The target is the glutamine amidotransferase domain of GMP synthase from Synechococcus, the part of the enzyme that releases ammonia from glutamine for GMP synthesis. The binder is a nanobody, a single antibody domain that reaches its target mainly through three loops, CDR1, CDR2 and CDR3. All structures and outcomes here are computed, so the effects on binding, however plausible, are predictions and not measurements.

Target sequence: MLIILDFGSQYSELIARRIRETQVYSEVLSYRTTADQIRQLSPKGIILSGGPNSVYDDYAPVCDPEIWNLGIPVLGVCYGMQLMVQQLGGQVDRAERGEYGKAALVIDDPTDLLTNVEPGSTMWMSHGDSVKTMPEGFELLAHTDNTPCAAIADHQRKFYGVQFHPEVVHSVHGMALIRNFVYHICDCEPT
Starting nanobody: EVQLVESGGGVVQPGGSLRLSCAASGSISGGLILAWYRQAPGKQRELVALIAENGYTQSADSVKGRFTISRVNAKDTVYLQMNSLRPEDTALYYCYMFTITRGDAYEYWGQGTLVTVSS

In silico complex, binder last:
Amino acid sequence: MLIILDFGSQYSELIARRIRETQVYSEVLSYRTTADQIRQLSPKGIILSGGPNSVYDDYAPVCDPEIWNLGIPVLGVCYGMQLMVQQLGGQVDRAERGEYGKAALVIDDPTDLLTNVEPGSTMWMSHGDSVKTMPEGFELLAHTDNTPCAAIADHQRKFYGVQFHPEVVHSVHGMALIRNFVYHICDCEPT
Amino acid sequence: EVQLVESGGGVVQPGGSLRLSCAASGSISGGLILAWYRQAPGKQRELVALIAENGYTQSADSVKGRFTISRVNAKDTVYLQMNSLRPEDTALYYCYMFTITRGDAYEYWGQGTLVTVSS
């Protein structure tokens, strides 16, 4: 099973639908769900949803930082990527120009998460903040003209972040990315 | 299903102002992106301004400082305040909404309202 932590975005419902299309069981849970509660569920992967907040605001929703120590693959989407970056020692700032709508993805590393994602694929963007500095152990996977860190990974810990929304049909090859995470990175099997 | 109906277009002199309104037949509170696009004769449709779910706004460079987008969720209405209008702002202006409902993504477009800037 996969767990989806909900940070208050309508995109969370679409993420859950896309995971259902992989025929893998998932549950949408509150971002307040603790690492101990997650451990008891024994998920094969965790997805952090997008959200309308900025991670540097005082009231921004945060996940239990002990989740990074569970040994479970994590995919952060939009806000979820930014939260991962912040909690792991990177930096997120307001972008000079937000990126909303369609953007062409330039692939820097075509392996692992981005296997079968064609260079130049259009991705759906919806963000006003941007990753400025990656945490230690992370590598760049992809960028756009306006977003230097559009996809990042710590391959050893299996932590992945994407600034775009692969769950949205406007993201070309978004389902390929989702299947790579679910089947290959999390080692889930369709049921 | 949402229908978007624009109003407030018309003929205006250079330097003048107009306020466009976009009335939705349903709630706009679920709109992740609300926007105004425009299309001048012989040109491609271009983004004019957007407002995101969290209140973030952005405008095209060509209208920055002159046009302001806003949303009033209680009225299910999106506005475009257009100041210091120029002849090059002459176009058909479209309202746009992107939303996710019942786990599906939807794009909604209005039919457009014409703005003509001339003496």

Numbering runs sequentially along each chain, so antibody numbering schemes do not apply. The starting site on the target combines a helix carrying Gln10, Tyr11, Leu14 and Arg17 with loops around Pro52, Arg97 to Tyr100, and Val168 to His170, plus Trp124 on a strand. It offers aromatic surface, exposed backbone and positive charge. CDR1 and CDR2 of the binder lie mostly over Tyr100, Gly98 and Pro52, while CDR3 reaches the helix and Trp124. Each round tries one or more edits on the best design so far, called the template.

Round 1 makes the edits G30S/Q58L. In CDR1, Gly30 forms a backbone hydrogen bond to target Gln10; in CDR2, the Gln58 side chain hydrogen-bonds to the backbone of target Gly98. The pair scores level with the template, which stays. Ser30 keeps its backbone bond, while Leu58 only grazes Arg97, Gly98 and Tyr100. Leucine cannot replace the lost hydrogen bond, so that bond probably counts for little here.

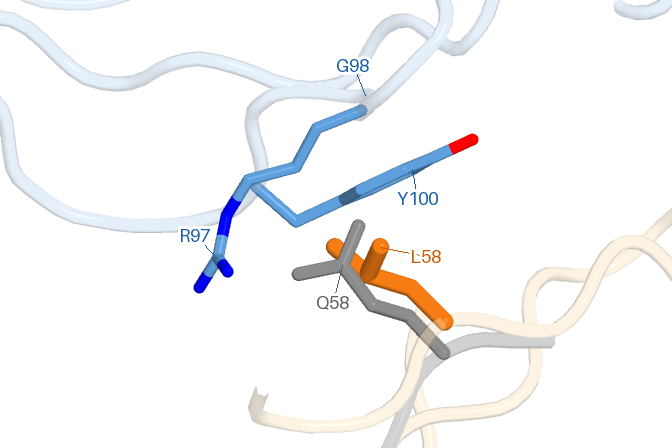
Close-up of Q58L near target Arg97, Gly98 and Tyr100, with the old side chain gray, the new one orange and the target's residues blue. Dashes in these pictures mark polar contacts in a single prediction; the description keeps to bonds found in a majority of the models.

Round 2 tries G30Y/L32N, both in CDR1. Gly30 again offers its backbone to Gln10, and Leu32 rests against Gln10 and Tyr11 of the target. The double edit scores below the template and is dropped. Neither new residue is placed reliably by the model. A plausible reason is that polar Asn32 gives up leucine's greasy contact, but the two edits cannot be separated.

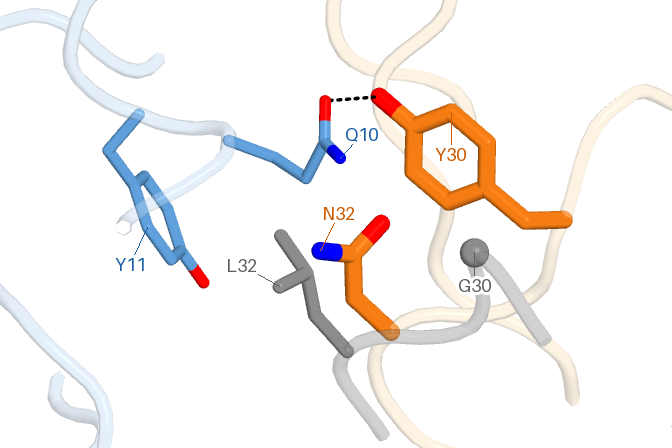
Close-up of L32N and G30Y beside target Gln10 and Tyr11.

Round 3 isolates G30S on the same starting template. The residue it replaces touches the target only through its backbone bond to Gln10. The prediction shows no real difference, and the template is kept. Ser30 now makes only slight contact with Gln10, while binder Tyr56 gains contact with target Arg94. Such a small side chain probably changes little at this edge.

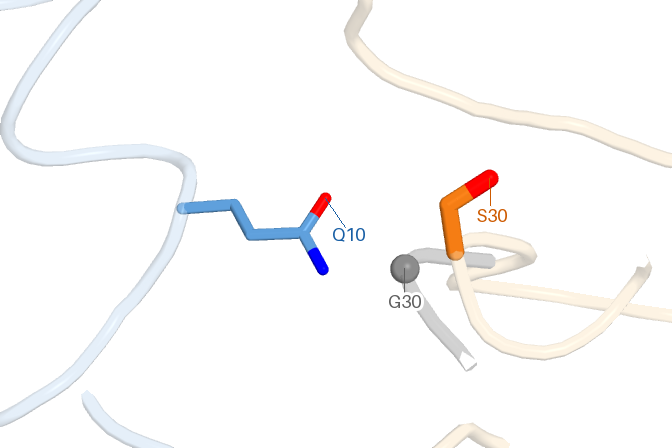
Close-up of G30S at target Gln10.

Round 4 combines I33F in CDR1 with Y56R in CDR2. Ile33 sits against target Tyr100; binder Tyr56 also touches Tyr100 and hydrogen-bonds to the backbone of Gly98. The pair comes out far ahead in the prediction and becomes the new template. Phe33 now covers both Tyr100 and Trp124. Arg56 forms a salt bridge with target Asp129 and hydrogen bonds to Ser54 and the target's own Tyr56, despite lying close to the like-charged Arg94. Added aromatic contact and a matched charge may both help, though their shares are unknown.

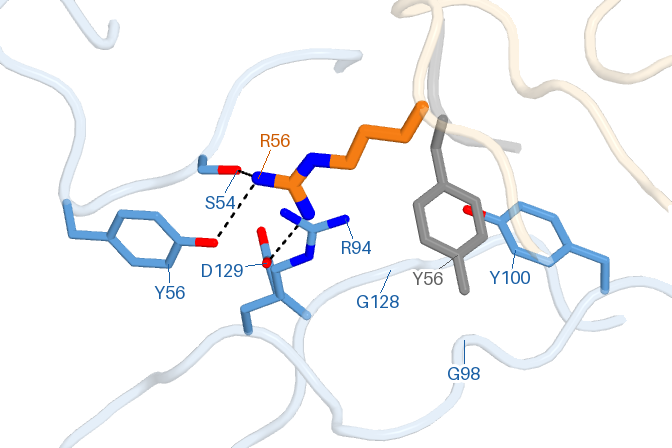
Close-up of Y56R among target residues including Ser54, Tyr56, Arg94 and Asp129.

Round 5 tests D104E in CDR3, where Asp104 forms a salt bridge with target Arg17. The result is about even, so the template is unchanged. Glu104 pairs with both Arg17 and Arg18. The negative charge is preserved, which likely explains why the longer side chain makes so little difference.

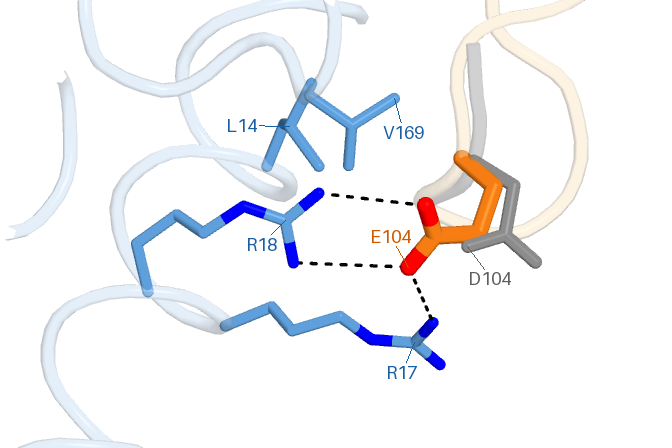
Close-up of D104E near target Arg17, Arg18 and Val169.

Round 6 brings N54F/Q58G, both in CDR2. Asn54 hydrogen-bonds through its side chain to the backbone of target Pro52, and Gln58 does the same to Gly98 while also resting on it. This design falls far behind the template and is set aside. The model gives no trustworthy position for either new residue. Phenylalanine's side chain cannot make Asn54's hydrogen bond, and glycine has no side chain at all, but which loss matters more is unclear.

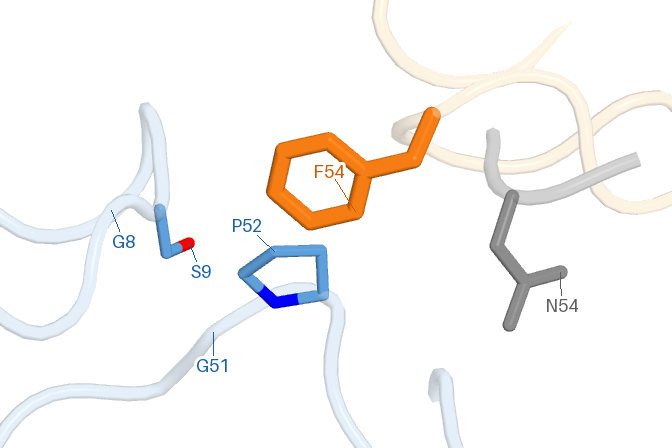
Close-up of N54F facing the target around Gly51 and Pro52.

Round 7 makes G103N in CDR3. Gly103 has a backbone hydrogen bond to target Arg17 and no side chain to add to it. The edit scores above the template and replaces it. Asn103 keeps the backbone bond and adds one from its side chain to the same arginine, a likely source of the gain. Nearby, Glu53 picks up a hydrogen bond to target Tyr11, while Glu107 loses one to His170.

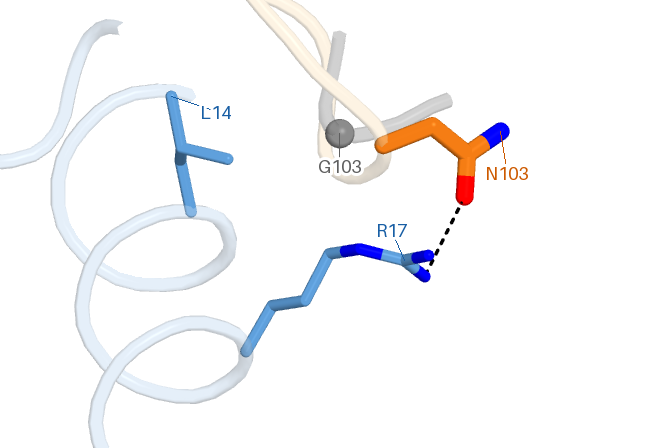
Close-up of G103N with target Leu14 and Arg17.

Round 8 pairs D104Y with E107T, again in CDR3. In the current template Asp104 forms a salt bridge with target Arg18 and touches Val169; Glu107 lies against Trp124 and His170. Together the edits score far below the template, which stands. Neither replacement settles into a dependable pose. Both remove a negative charge, and losing Asp104's beside the arginines is a reasonable suspect.

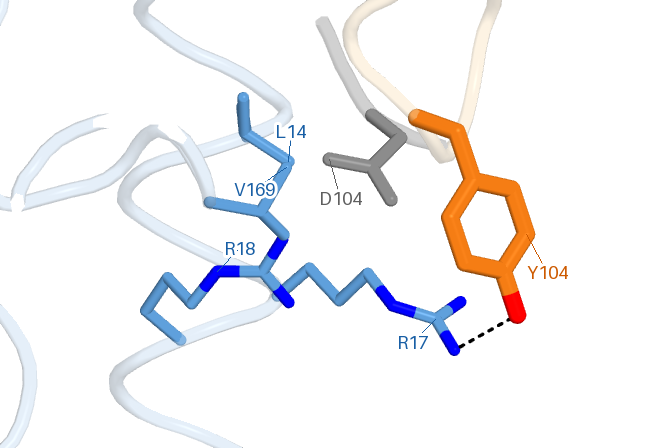
Close-up of D104Y by target Arg17, Arg18 and Val169.

Round 9 returns to G30S, now on the improved template, where Gly30 still makes its backbone bond to Gln10. Again the two designs are nearly tied, and the template carries on. Ser30 makes the same backbone bond, which fits a contact that depends little on the side chain.

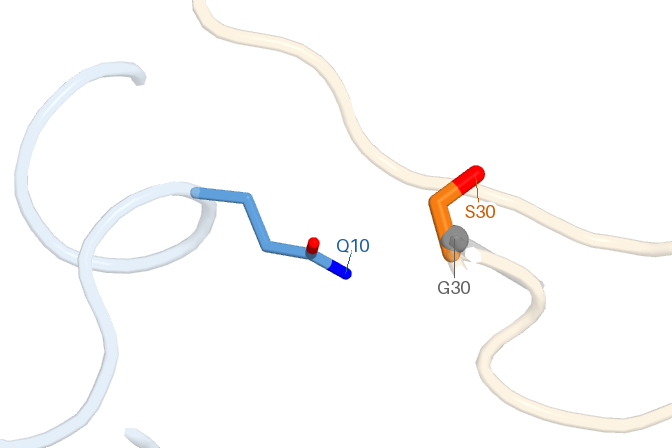
Close-up of G30S at target Gln10, on the current template.

Round 10 edits Y96S in CDR3. Tyr96 has only a light touch on target Trp124. The serine version ranks behind the template and is not kept. Ser96 has no steady contact with the target, and Gly30 loses its bond to Gln10, yet Phe33 and Phe98 gain contacts. The contacts alone do not settle why the score drops.

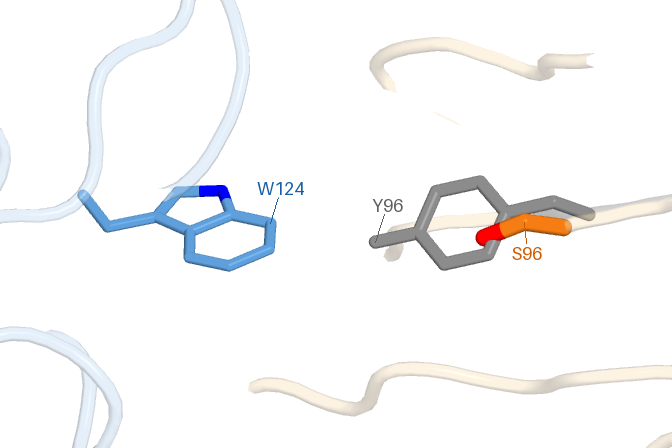
Close-up of Y96S near target Trp124.

Round 11 goes the other way at the same position, with Y96W replacing that lightly touching tyrosine by a larger aromatic. It lands far behind, and the template remains. Trp96 does gain firm contact with target Trp124, but Phe33 loses its own contact there, and Glu53 loses both Tyr11 and Pro52. The bulkier ring may be displacing contacts that were already useful.

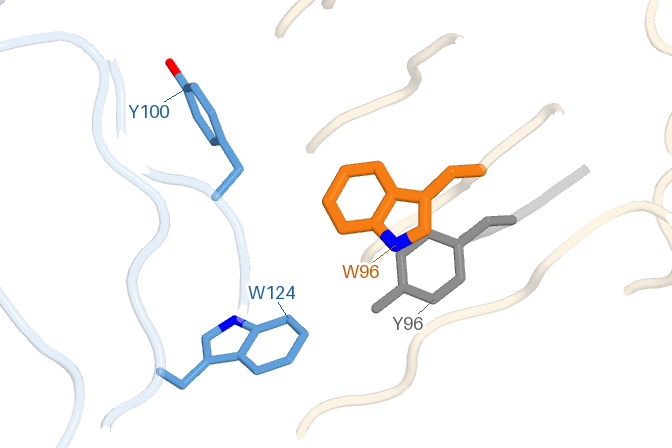
Close-up of Y96W with target Tyr100 and Trp124.

Round 12 joins E53S in CDR2 to R102E in CDR3. Glu53 hydrogen-bonds to target Tyr11 and sits on Pro52, while Arg102 lies along target Glu13. The pair scores below the template and is discarded. Ser53 has only a faint contact with Pro52, and Glu102 puts a negative charge near that of Glu13. Either change could plausibly hurt.

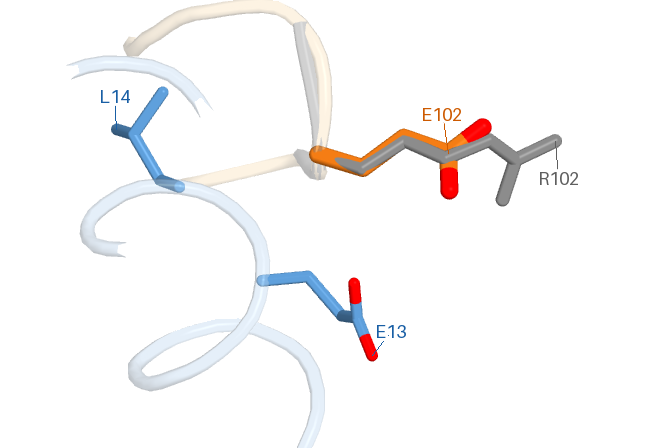
Close-up of R102E near target Glu13 and Leu14.

Round 13 tries E53G/S59P, both in CDR2. Glu53 has the contacts just described, and Ser59 makes a backbone hydrogen bond to target Arg97. The prediction places this pair behind, so the template holds. Neither new residue keeps a steady contact. Glycine lacks a side chain to reach Tyr11, and proline lacks the backbone N–H of other residues; the blame cannot be divided.

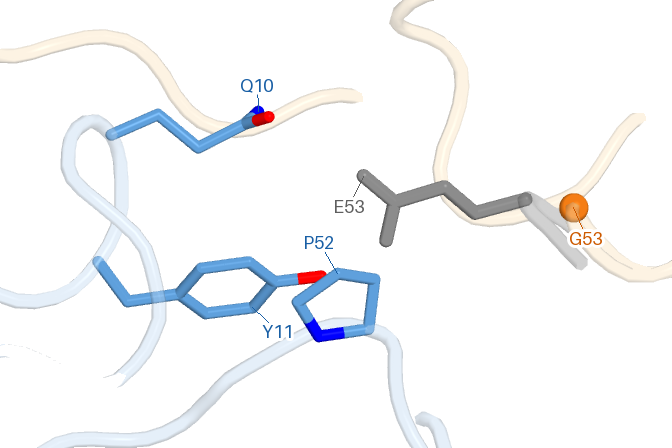
Close-up of E53G facing target Gln10, Tyr11 and Pro52.

Round 14 changes a single CDR2 residue, L50Y. Leu50 rests against target Tyr100. The edit scores far below the template and goes no further. Tyr50 still touches Tyr100, but Phe33 loses Trp124 and Gln58 loses its bond to Gly98, even as Glu107 gains a salt bridge with target Lys102. The larger side chain probably disturbs its neighbors.

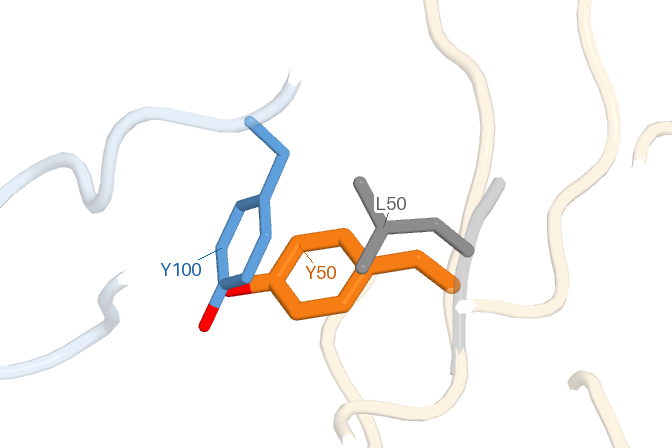
Close-up of L50Y at target Tyr100.

Round 15 combines G30S with F98W in CDR3. Gly30 holds Gln10 through its backbone, and Phe98 lies against target Trp124. This design comes out ahead and is the new template. Ser30 keeps the backbone bond; Trp98 covers Trp124, Ser126 and His170 and hydrogen-bonds to His170. Since G30S alone twice made little difference, the gain more likely comes from the wider, hydrogen-bonding tryptophan, although F98W is never tested alone.

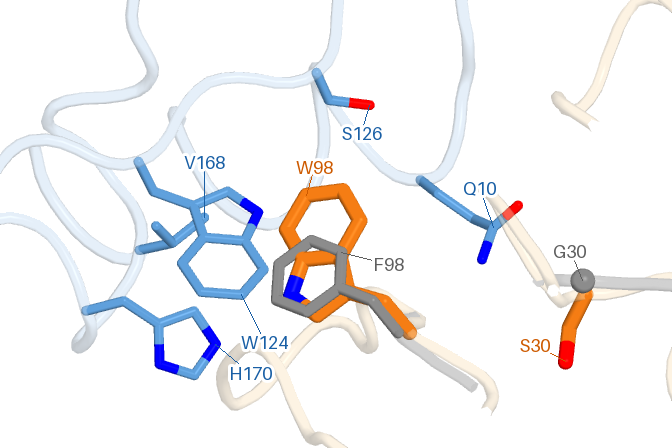
Close-up of F98W and G30S with target residues including Gln10, Trp124, Ser126 and His170.

Round 16 makes L50F/E53P in CDR2. Leu50 sits on target Tyr100, and Glu53 bonds to Tyr11 and rests on Pro52. The result is far behind the template, which is retained. Phe50 and Pro53 still touch Tyr100 and Pro52, but the bond to Tyr11 is gone, and Phe33 loses Trp124 and Ser126. Proline's side chain cannot hydrogen-bond, and Phe50's extra bulk may also contribute.

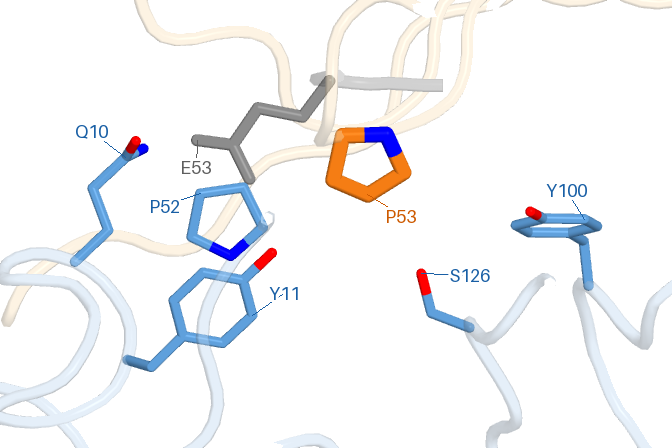
Close-up of E53P near target Tyr11, Pro52 and other residues of the site.

Round 17 pairs L32F in CDR1 with R56K in CDR2. Leu32 touches target Tyr11; Arg56 has its salt bridge with Asp129 and hydrogen bonds to Ser54 and target Tyr56. The pair scores below the template and is not adopted. Phe32 finds no steady contact, and Lys56 keeps only its place against Arg94. Lysine has the same charge but fewer hydrogen-bonding groups, which may be part of the loss.

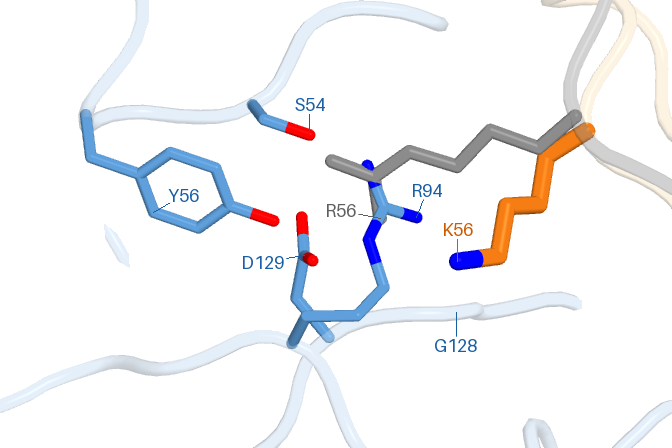
Close-up of R56K with target Ser54, Tyr56, Arg94 and Asp129.

The best design overall is therefore the one from round 15, carrying G30S, I33F, Y56R, F98W and G103N. It is predicted to be far better than the starting nanobody.

Final nanobody: EVQLVESGGGVVQPGGSLRLSCAASGSISSGLFLAWYRQAPGKQRELVALIAENGRTQSADSVKGRFTISRVNAKDTVYLQMNSLRPEDTALYYCYMWTITRNDAYEYWGQGTLVTVSS

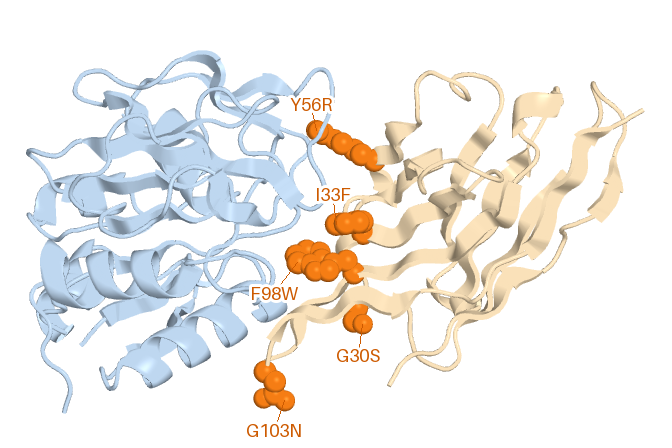
The whole final complex, with the target pale blue, the binder pale orange and the side chains that differ from the start shown as orange spheres.

What does this target want from a binder? The predictions favor aromatic side chains over Tyr100, Trp124 and His170: Phe33 and Trp98 fill this role, though each arrived with another edit. Leu50 should stay modest in size, since tyrosine alone scores far worse and phenylalanine does so in a pair. Tyr96 is also best left alone, because both smaller serine and larger tryptophan lose ground.

Polar and charged partners matter around that core. Position 56 favors arginine, near Asp129, Ser54 and target Tyr56; lysine looks weaker, but only in a paired test. Asn103 suits Arg17, and this edit improves the prediction by itself. Position 104 needs an acid near Arg17 and Arg18, with aspartate and glutamate about equal. Glu53 is worth keeping for Tyr11 and Pro52: serine, glycine and proline all accompany losses, though always alongside another edit.

Some positions are more forgiving or less certain. At position 30, glycine and serine are nearly interchangeable. Gln58 tolerates leucine in one pair, while glycine appears in a pair that fails badly. Leu32 is a sensible choice beside Tyr11, but its replacements were never isolated. In general, the predictions advise against adding bulk beside Tyr100 and Trp124 where the fit is already good, removing the acid that faces the arginines, or placing a negative charge near Glu13, this last point resting on one paired edit.